# Minibinder design against a Lactiplantibacillus plantarum JAB domain-containing protein

Target sequence: MGQVYGSEQLGAVLARDFANLEQEQLQLLCLDTKNQVIKRQVFFQGTLNSCPAQPREIIKVALTTPTARVVIAHNHPSGDVTPSKKDVEFTKRLQLACELMGLPLLDSFIIGVNDYFSFAEQGVLNCNTDS

Starting minibinder: QSLFSISMEFFRRVREAVHRAMHATGEEQDESIEELERLIERLESSGGENSEFIKFLVEILKLALEVLRERRRRRR

Computed backbone of the complex, before any changes:
Amino acid sequence: MGQVYGSEQLGAVLARDFANLEQEQLQLLCLDTKNQVIKRQVFFQGTLNSCPAQPREIIKVALTTPTARVVIAHNHPSGDVTPSKKDVEFTKRLQLACELMGLPLLDSFIIGVNDYFSFAEQGVLNCNTDS
Amino acid sequence: QSLFSISMEFFRRVREAVHRAMHATGEEQDESIEELERLIERLESSGGENSEFIKFLVEILKLALEVLRERRRRRR
């Protein structure tokens, strides 16, 4: 996973790494100032009845290392990478929380089987905001 | 536009307060924690017209306080 060069490179790596997961899993990638991945944390492995991946928990983990910026990714086991309304709302809430805490959210990915959706590529992450 | 402008200006001010607090050291860290505590009290006491945006800011300010209190505890 090492060095992040851009959303296409990272999306391809994540599509491979998330391959064959049967349940939704969210991962936090903590990047240093050189866009090296210095920490990867898996959140929630639960079923439909729990969702522990809240912005505050994600940020607390990111602050355990010298993190300059973060990326999140989660898979849709169905293979459909279209973000749900909840995915968009969560990502936007996380983005604002990260901004307040000085940990810019570089991107959010939804991973399918051989496919990904990048919020940054599609302009969803920075809608009507500047940074 | 004025309502949107007020919300974004206020967000920026909150962000700056958190930024100062997260970079404070020594005695400034304690002062910054108290500043954030007062800000939370003000926002919660404005209550009757709470927007979801204000509730979100309070949630994040409480996260910032938790982080700063943990850092203070480690510093001893």
């Amino acid at each position: 996973m090492g060095q992040v060069y851009g959303s296409e490179q990272l999306g391809a790596v994540l599509a491979r790494d998330f391959a064959n997961l049967e349940q939704e899993q969210l991962q936090l990638l903590c990047l240093d100032t050189k866009n090296q991945v210095i920490k990867r944390q898996v959140f929630f492995q639960g079923t439909l009845n729990s969702c522990p991946a809240q912005p505050r928990e994600i940020i607390k983990v990111a602050l355990t290392t010298p993190t300059a910026r973060v990326v999140i990714a989660h898979n849709h086991p169905s293979g459909d990478v279209t973000p749900s309304k909840k995915d968009v709302e969560f990502t936007k809430r996380l983005q604002l929380a990260c901004e307040l805490m000085g940990l810019p959210l570089l991107d959010s990915f939804i991973i399918g089987v051989n496919d990904y959706f990048s919020f940054a590529e599609q302009g969803v992450l920075n809608c009507n905001t500047d940074s | 536009q004025s309502l949107f402008s007020i919300s974004m200006e206020f967000f920026r001010r909150v962000r700056e307060a958190v930024h100062r607090a997260m970079h404070a050291t020594g005695e400034e860290q304690d002062e910054s924690i108290e500043e954030l505590e007062r800000l939370i009290e003000r926002l919660e006491s404005s209550g009757g017209e709470n927007s979801e945006f204000i509730k979100f800011l309070v949630e994040i300010l409480k996260l910032a306080l938790e982080v700063l209190r943990e850092r203070r505890r480690r510093r001893r």

All structures and binding outcomes here are computed predictions, and none has been measured.

## Binder helix 1 and the end of helix 3

The first candidate changes binder glutamate 70 to serine, at a helix 3 position with no steady hold on the target. It ranks level with the starting design, which remains the reference. Ser70 makes no lasting contact either, so the lost charge probably matters little here.

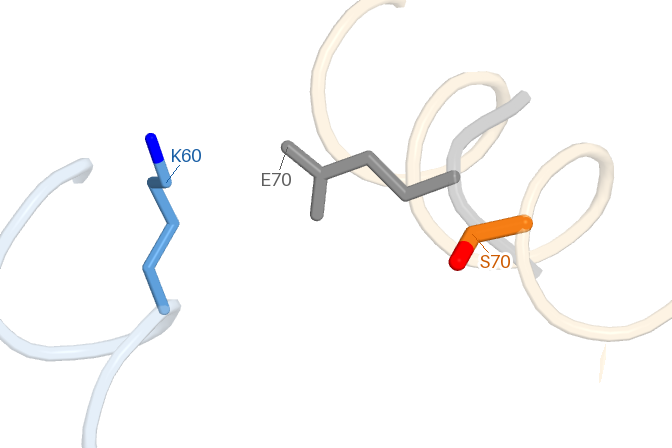
Glutamate 70 to serine near target Lys60, with the old side chain in gray, the new one in orange and target residues in blue. Here and below, any dashes link polar atoms that lie close in one sampled model; the text counts only contacts that most of the models share.

Two helix 1 mutations come together: phenylalanine 11 to tryptophan and arginine 15 to methionine. Both original residues lie against target Glu99 and Leu100, and Arg15 forms a salt bridge with Glu99. The candidate is predicted to bind more weakly. Trp11 touches target Leu96 and Leu100, Met15 keeps the same neighbours without the salt bridge, and binder Val14 loses Leu100. The larger ring may disturb the fit, but neither mutation can be blamed alone.

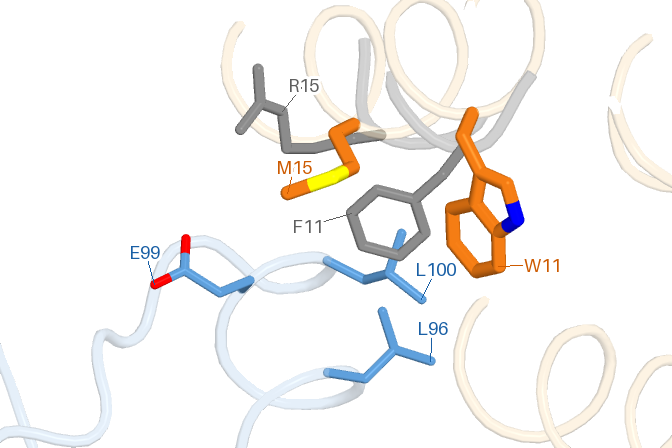
Phenylalanine 11 to tryptophan and arginine 15 to methionine, with target Leu96, Glu99 and Leu100.

The next candidate pairs arginine 15 to phenylalanine with glutamate 70 to arginine. Arg15 contacts target Glu99 and Leu100, while Glu70 has no regular partner. This pair is far inferior by the score. The model cannot place the binder reliably, so there are no new contacts to interpret. A rigid ring may be a poor match for the charged Glu99, though the charge reversal at 70 could also contribute.

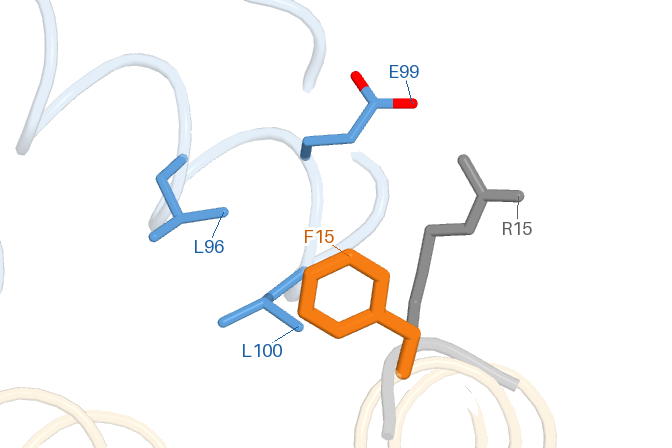
Arginine 15 to phenylalanine, with target Leu96, Glu99 and Leu100.

Phenylalanine 11 to tyrosine adds a hydroxyl to the binder ring that rests on target Glu99 and Leu100. Predicted binding is essentially unchanged, and the reference stays. Tyr11 sits against target Leu96 and Leu100, suggesting that a similar ring serves these leucines equally well.

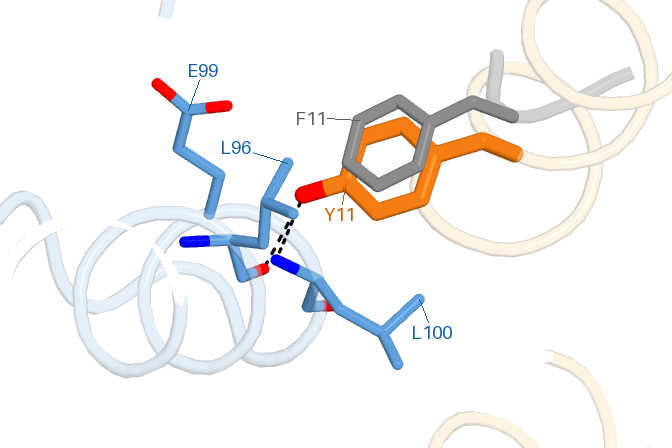
Phenylalanine 11 to tyrosine, with target Leu96, Glu99 and Leu100.

## Binder helix 3 and its neighbours

Isoleucine 60 to methionine alters a helix 3 residue that meets target Ala97 and Leu100. The candidate outperforms the reference by a wide margin in silico and replaces it. Met60 keeps both contacts, while binder Phe56 and Leu57 now reach target Leu100 and binder Leu63 reaches target Met101. Methionine is flexible and lacks isoleucine's branch near the backbone, which probably lets the helix settle more snugly on this nonpolar surface.

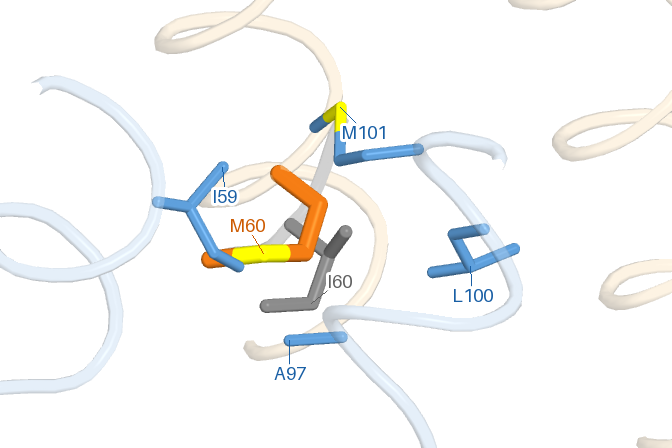
Isoleucine 60 to methionine, with target Ile59, Ala97, Leu100 and Met101.

On the Met60 design, valine 14 to leucine is combined with phenylalanine 53 to aspartate. Val14 in helix 1 touches target Leu100, whereas Phe53 in helix 3 has no steady contact. The pair is predicted to bind more tightly, and both mutations enter the reference. Asp53 forms a salt bridge with target Arg93, and Leu14 only grazes Leu100. Binder Phe4 gains target Leu96, Phe56 trades Leu96 and Leu100 for target Pro55, and Leu57 loses Leu100. The new charge pair is a plausible cause, but neither mutation is tested alone.

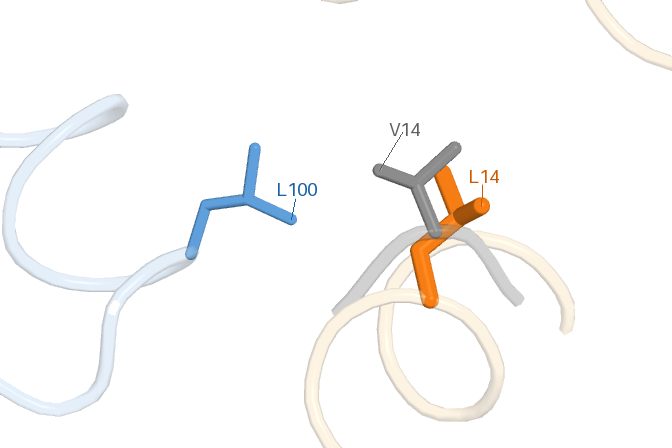
Valine 14 to leucine, with target Leu100.

Methionine 22 to arginine arrives with phenylalanine 56 to leucine. Binder Met22 touches target Leu63, and binder Phe56 lies against target Pro55, Arg93 and Ala97. By the model, the candidate is about as likely to bind as the reference, which is retained. Arg22 adds target Leu103 and hydrogen bonds to the backbone of Met101 and Gly102, while Leu56 keeps the old partners and adds Leu96. Losses elsewhere may offset these gains, including binder Ala64's contact with Met101 and binder Arg71's hydrogen bond to the target Leu63 backbone.

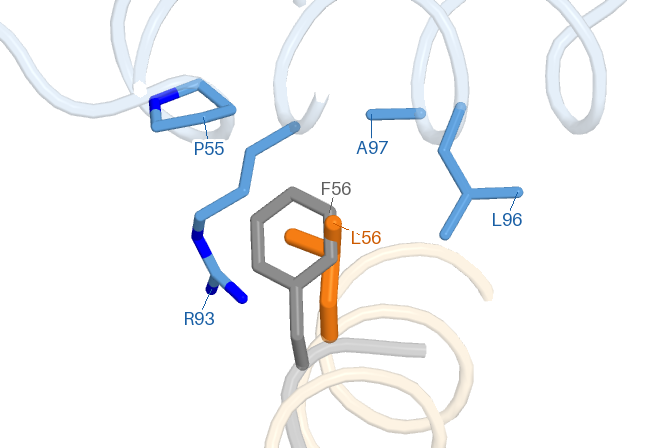
Phenylalanine 56 to leucine, with target Pro55, Arg93, Leu96 and Ala97.

Another candidate carries leucine 3 to isoleucine and leucine 63 to methionine. Leu3, in the binder's N-terminal loop, touches target Leu96, and binder Leu63 rests on target Arg56, Ile59 and Lys60. The ranking hardly moves, so neither is kept. Both replacements preserve those contacts, with Met63 also reaching target Leu63 and binder Met60 picking up Pro55. Similar nonpolar side chains appear to do much the same job.

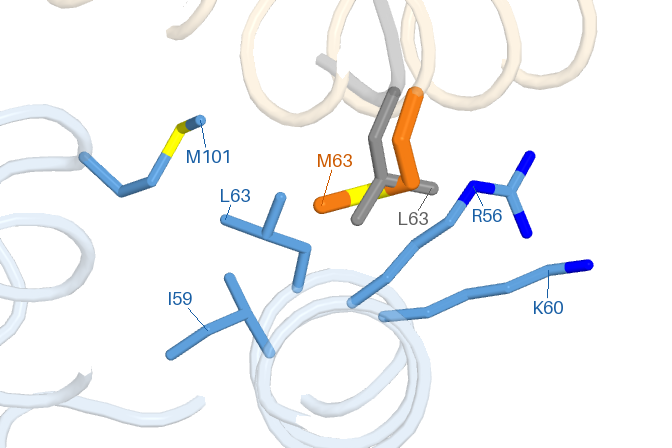
Binder leucine 63 to methionine, with target Arg56, Ile59, Lys60, Leu63 and Met101.

## Around target Leu96 and Leu100

Phenylalanine 11 to leucine replaces the binder ring that, in the current reference, spans target Leu96, Glu99 and Leu100. Binding is predicted to be much weaker. Leu11 makes only a glancing contact with Leu100, and binder Phe4 loses Leu96, although Met60 gains target Pro55. Given that tyrosine is tolerated, this patch seems to need the reach and flat face of an aromatic ring.

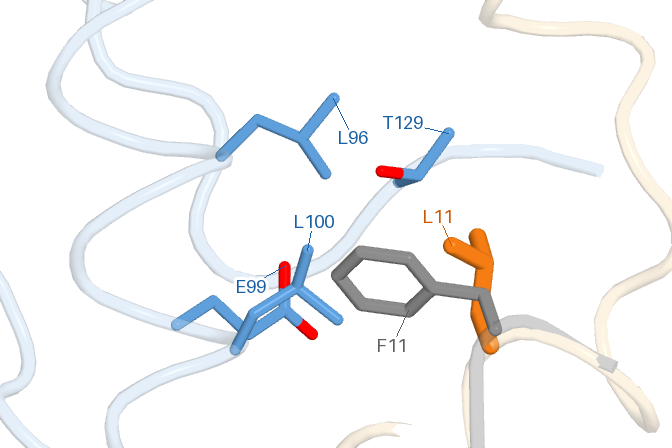
Phenylalanine 11 to leucine, with target Leu96, Glu99, Leu100 and Thr129.

Phenylalanine 56 to methionine and methionine 60 to phenylalanine swap two helix 3 residues. In the reference, Phe56 covers target Pro55, Arg93 and Ala97, and Met60 meets target Arg56 and Ala97. The swap ranks far worse. Met56 contacts Arg93 and Leu96, Phe60 contacts Pro55, Arg56 and Ala97, and binder Asp53 loses its salt bridge to Arg93. A stiff ring at 60 may spoil the fit that methionine allows, though the change at 56 could share the blame.

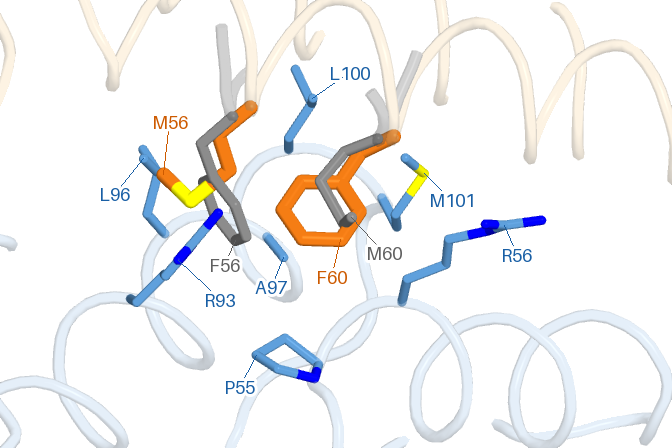
Methionine 60 to phenylalanine and phenylalanine 56 to methionine, with target Pro55, Arg56, Arg93, Leu96, Ala97, Leu100 and Met101.

Arginine 15 to lysine keeps a positive charge where the binder touches target Leu100, forms a salt bridge with Glu99 and hydrogen bonds to Ser131. The score is comparable, and Arg15 stays. Lys15 retains the Glu99 and Leu100 contacts, salt bridge included, so the missing bond to Ser131 appears dispensable.

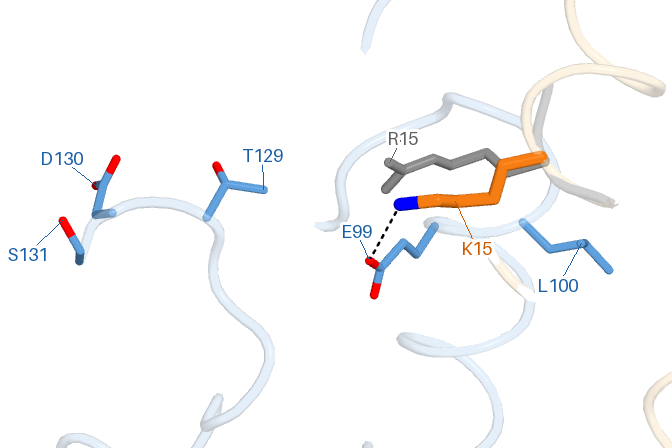
Arginine 15 to lysine, with target Glu99, Leu100, Thr129, Asp130 and Ser131.

Serine 2 to histidine affects a binder loop residue with no consistent target contact. In silico the candidate matches the reference and is not adopted. His2 finds no partner either, which likely explains the lack of effect.

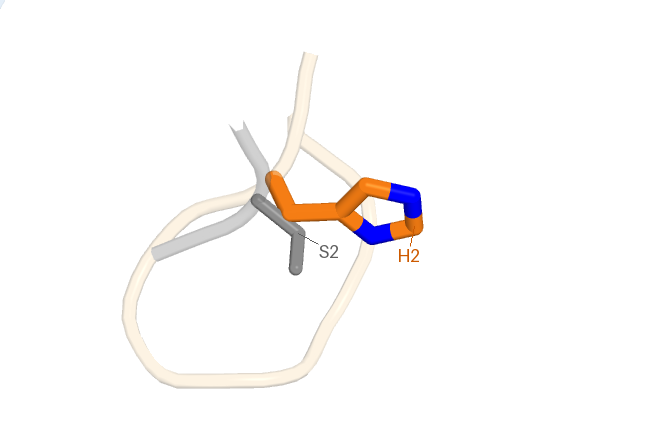
Serine 2 to histidine, with no target residue near enough to be drawn.

Leucine 3 to alanine is tried alongside phenylalanine 11 to leucine. Both original binder residues contact target Leu96, and Phe11 also covers Glu99 and Leu100. The candidate underperforms in silico. Ala3 has no steady contact and Leu11 touches only Leu96, again consistent with a need for the ring at 11. The contacts do not explain why the drop is smaller than with Leu11 alone.

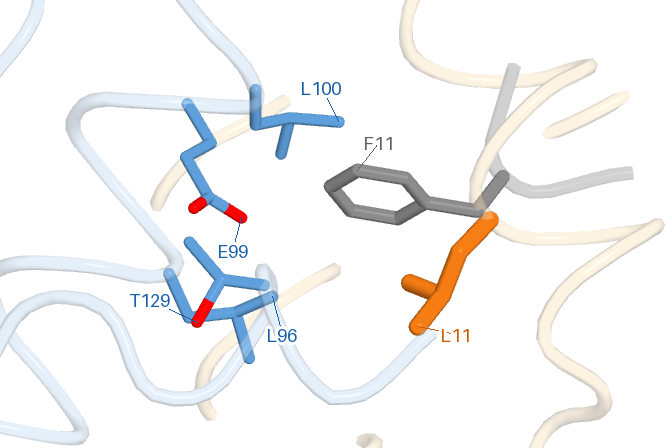
Phenylalanine 11 to leucine in the candidate that also carries Ala3, with target Leu96, Glu99, Leu100 and Thr129.

Leucine 57 to lysine puts a charge where binder helix 3 meets target Leu96. By the model, this candidate is less likely to bind. Lys57 touches Leu96 and Leu100, and binder Met60 and Leu61 gain target Ile59 and Met101 respectively. However, binder Phe4 and Phe11 both lose Leu96, and Phe11 also loses Glu99. An unpaired charge among leucines is probably costly and may unsettle the nearby rings.

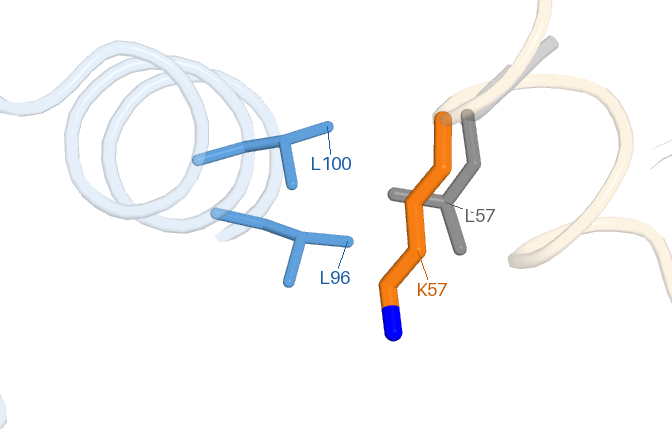
Leucine 57 to lysine, with target Leu96 and Leu100.

## The patch around target Arg56

Glutamate 59 to tryptophan accompanies leucine 63 to serine on binder helix 3. Glu59 lies against target Arg56, and binder Leu63 against target Arg56, Ile59 and Lys60. The result is much inferior by the score. The binder shifts, with Trp59 meeting target Pro52 and Pro55 and Ser63 meeting only Pro55. Binder Ala64 and Val67 gain target Ile59, while Met60 loses Arg56 and Arg15 loses its nonpolar contact with Glu99. Either the bulky tryptophan or the short serine could drive the move.

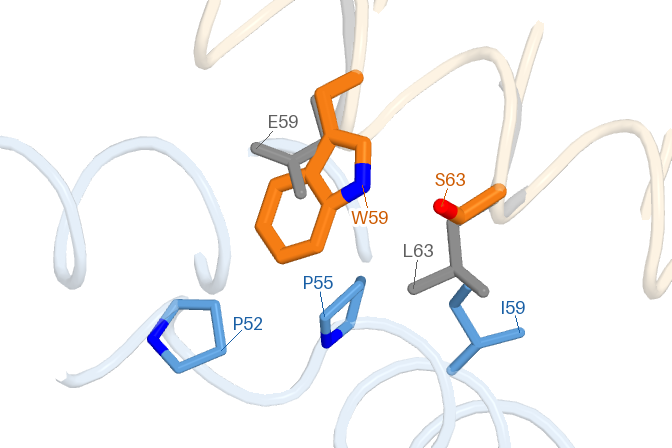
Leucine 63 to serine and glutamate 59 to tryptophan, with target Pro52, Pro55 and Ile59 and the old binder overlaid on the new pose.

Leucine 63 to valine and alanine 64 to glutamate change adjacent binder residues. The leucine contacts target Arg56, Ile59 and Lys60, and the alanine faces target Met101. This candidate ranks far worse than the reference. No trustworthy arrangement of the complex emerges, so any explanation is tentative. Valine may be too short, or glutamate may force bulk and charge into a tight nonpolar spot.

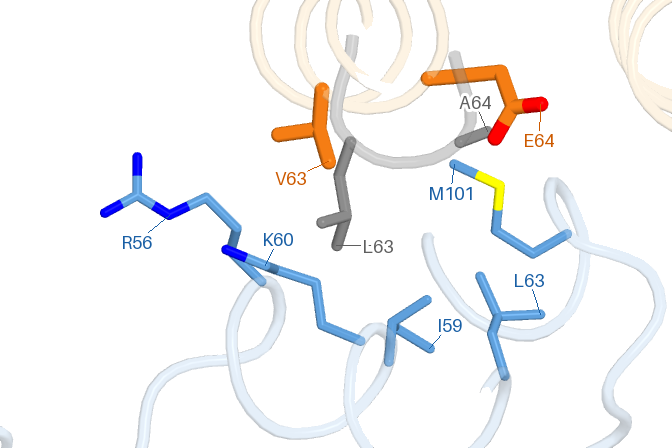
Leucine 63 to valine and alanine 64 to glutamate, with target Arg56, Ile59, Lys60, Leu63 and Met101.

Methionine 8 to glutamate is paired with leucine 63 to glutamine. Met8 in helix 1 has no stable target contact, while binder Leu63 lies along target Arg56, Ile59 and Lys60. Predicted binding stays about the same, and the reference stands. Glu8 has no steady partner either. Gln63 gives up Ile59 but still touches Arg56 and Lys60, and hydrogen bonds to Arg56. Across the variants at 63, length seems to matter more than strict hydrophobicity, though each comes with another mutation.

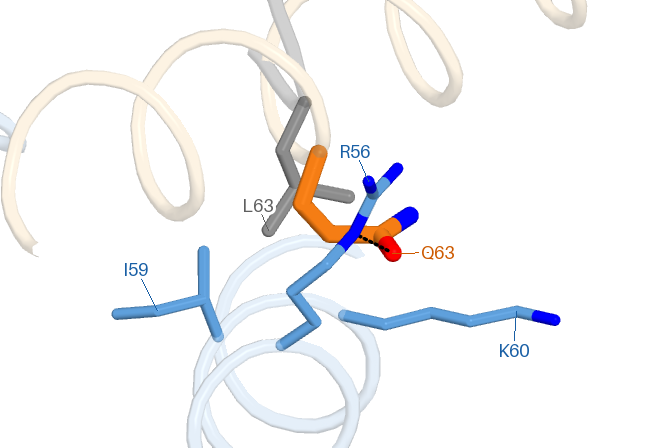
Binder leucine 63 to glutamine, with target Arg56, Ile59 and Lys60.

## The binder's N-terminal loop and helix 1

Phenylalanine 4 to isoleucine removes a loop ring that touches target Leu96. The candidate neither gains nor loses appreciably in rank, and Phe4 stays. Ile4 has no steady contact, suggesting that the ring's hold on Leu96 contributes little.

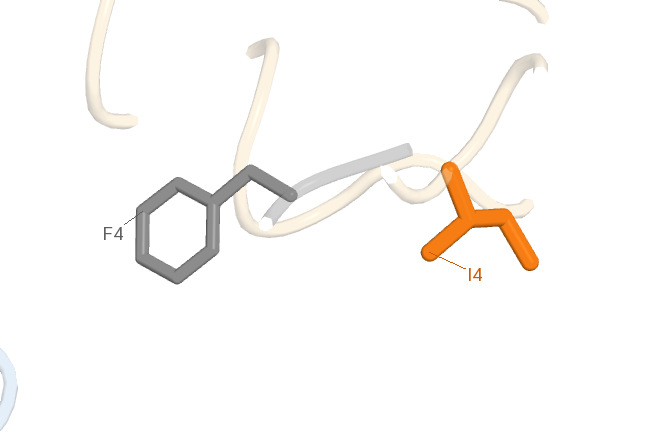
Phenylalanine 4 to isoleucine, with the old binder overlaid on the new pose and no target residue near enough to be drawn.

Arginine 12 to glutamate reverses the charge of a helix 1 residue that touches target Ser131. It is on a par with the reference by the score and is not carried forward. Glu12 makes no lasting contact, and binder Arg15 loses its salt bridge with target Glu99. That bridge therefore looks less important than the nonpolar contacts around it.

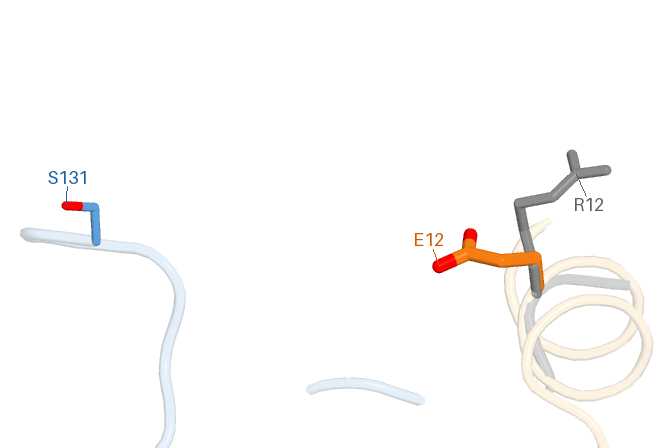
Arginine 12 to glutamate, with target Ser131.

## The interface as a whole

The best design carries isoleucine 60 to methionine, valine 14 to leucine and phenylalanine 53 to aspartate. It ranks far better than the start, and its interface is predicted with confidence.

Final minibinder: QSLFSISMEFFRRLREAVHRAMHATGEEQDESIEELERLIERLESSGGENSEDIKFLVEMLKLALEVLRERRRRRR

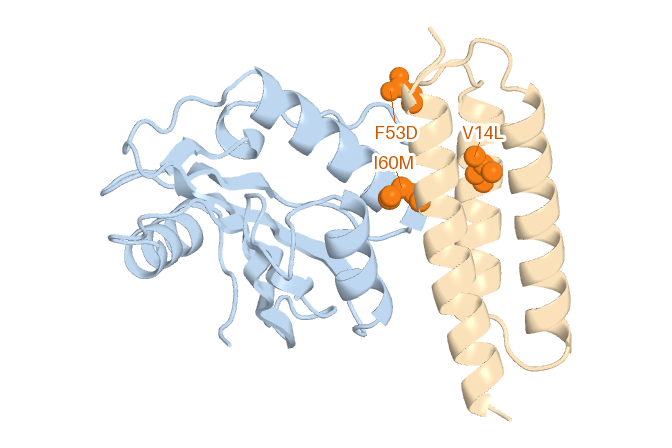
The final complex, with the target in pale blue, the binder in pale orange and side chains that differ from the start as orange spheres.

## What the target wants from a binder

The predictions favor nonpolar coverage of target Leu96, Ala97, Leu100 and Met101 by binder helices 1 and 3. The clearest preferences are a flexible methionine at binder position 60 and a phenylalanine or tyrosine at 11. Leucine suits 57 better than lysine, and 56 accommodates phenylalanine or leucine.

Around that core, the model favors aspartate at 53 opposite target Arg93, although its gain is shared with Leu14. Binder position 63 accepts leucine, methionine or glutamine, all long enough to lie along target Arg56 and Lys60. Arginine or lysine fits 15, even though the salt bridge to Glu99 seems optional. Binder positions 2, 4, 8, 12 and 70 tolerate at least one substitution.

The predictions argue most directly against leucine at 11 and lysine at 57. On evidence from paired mutations only, they also discourage tryptophan at 11 or 59, methionine or phenylalanine at 15, phenylalanine at 60, short side chains at 63 and glutamate in place of the small Ala64.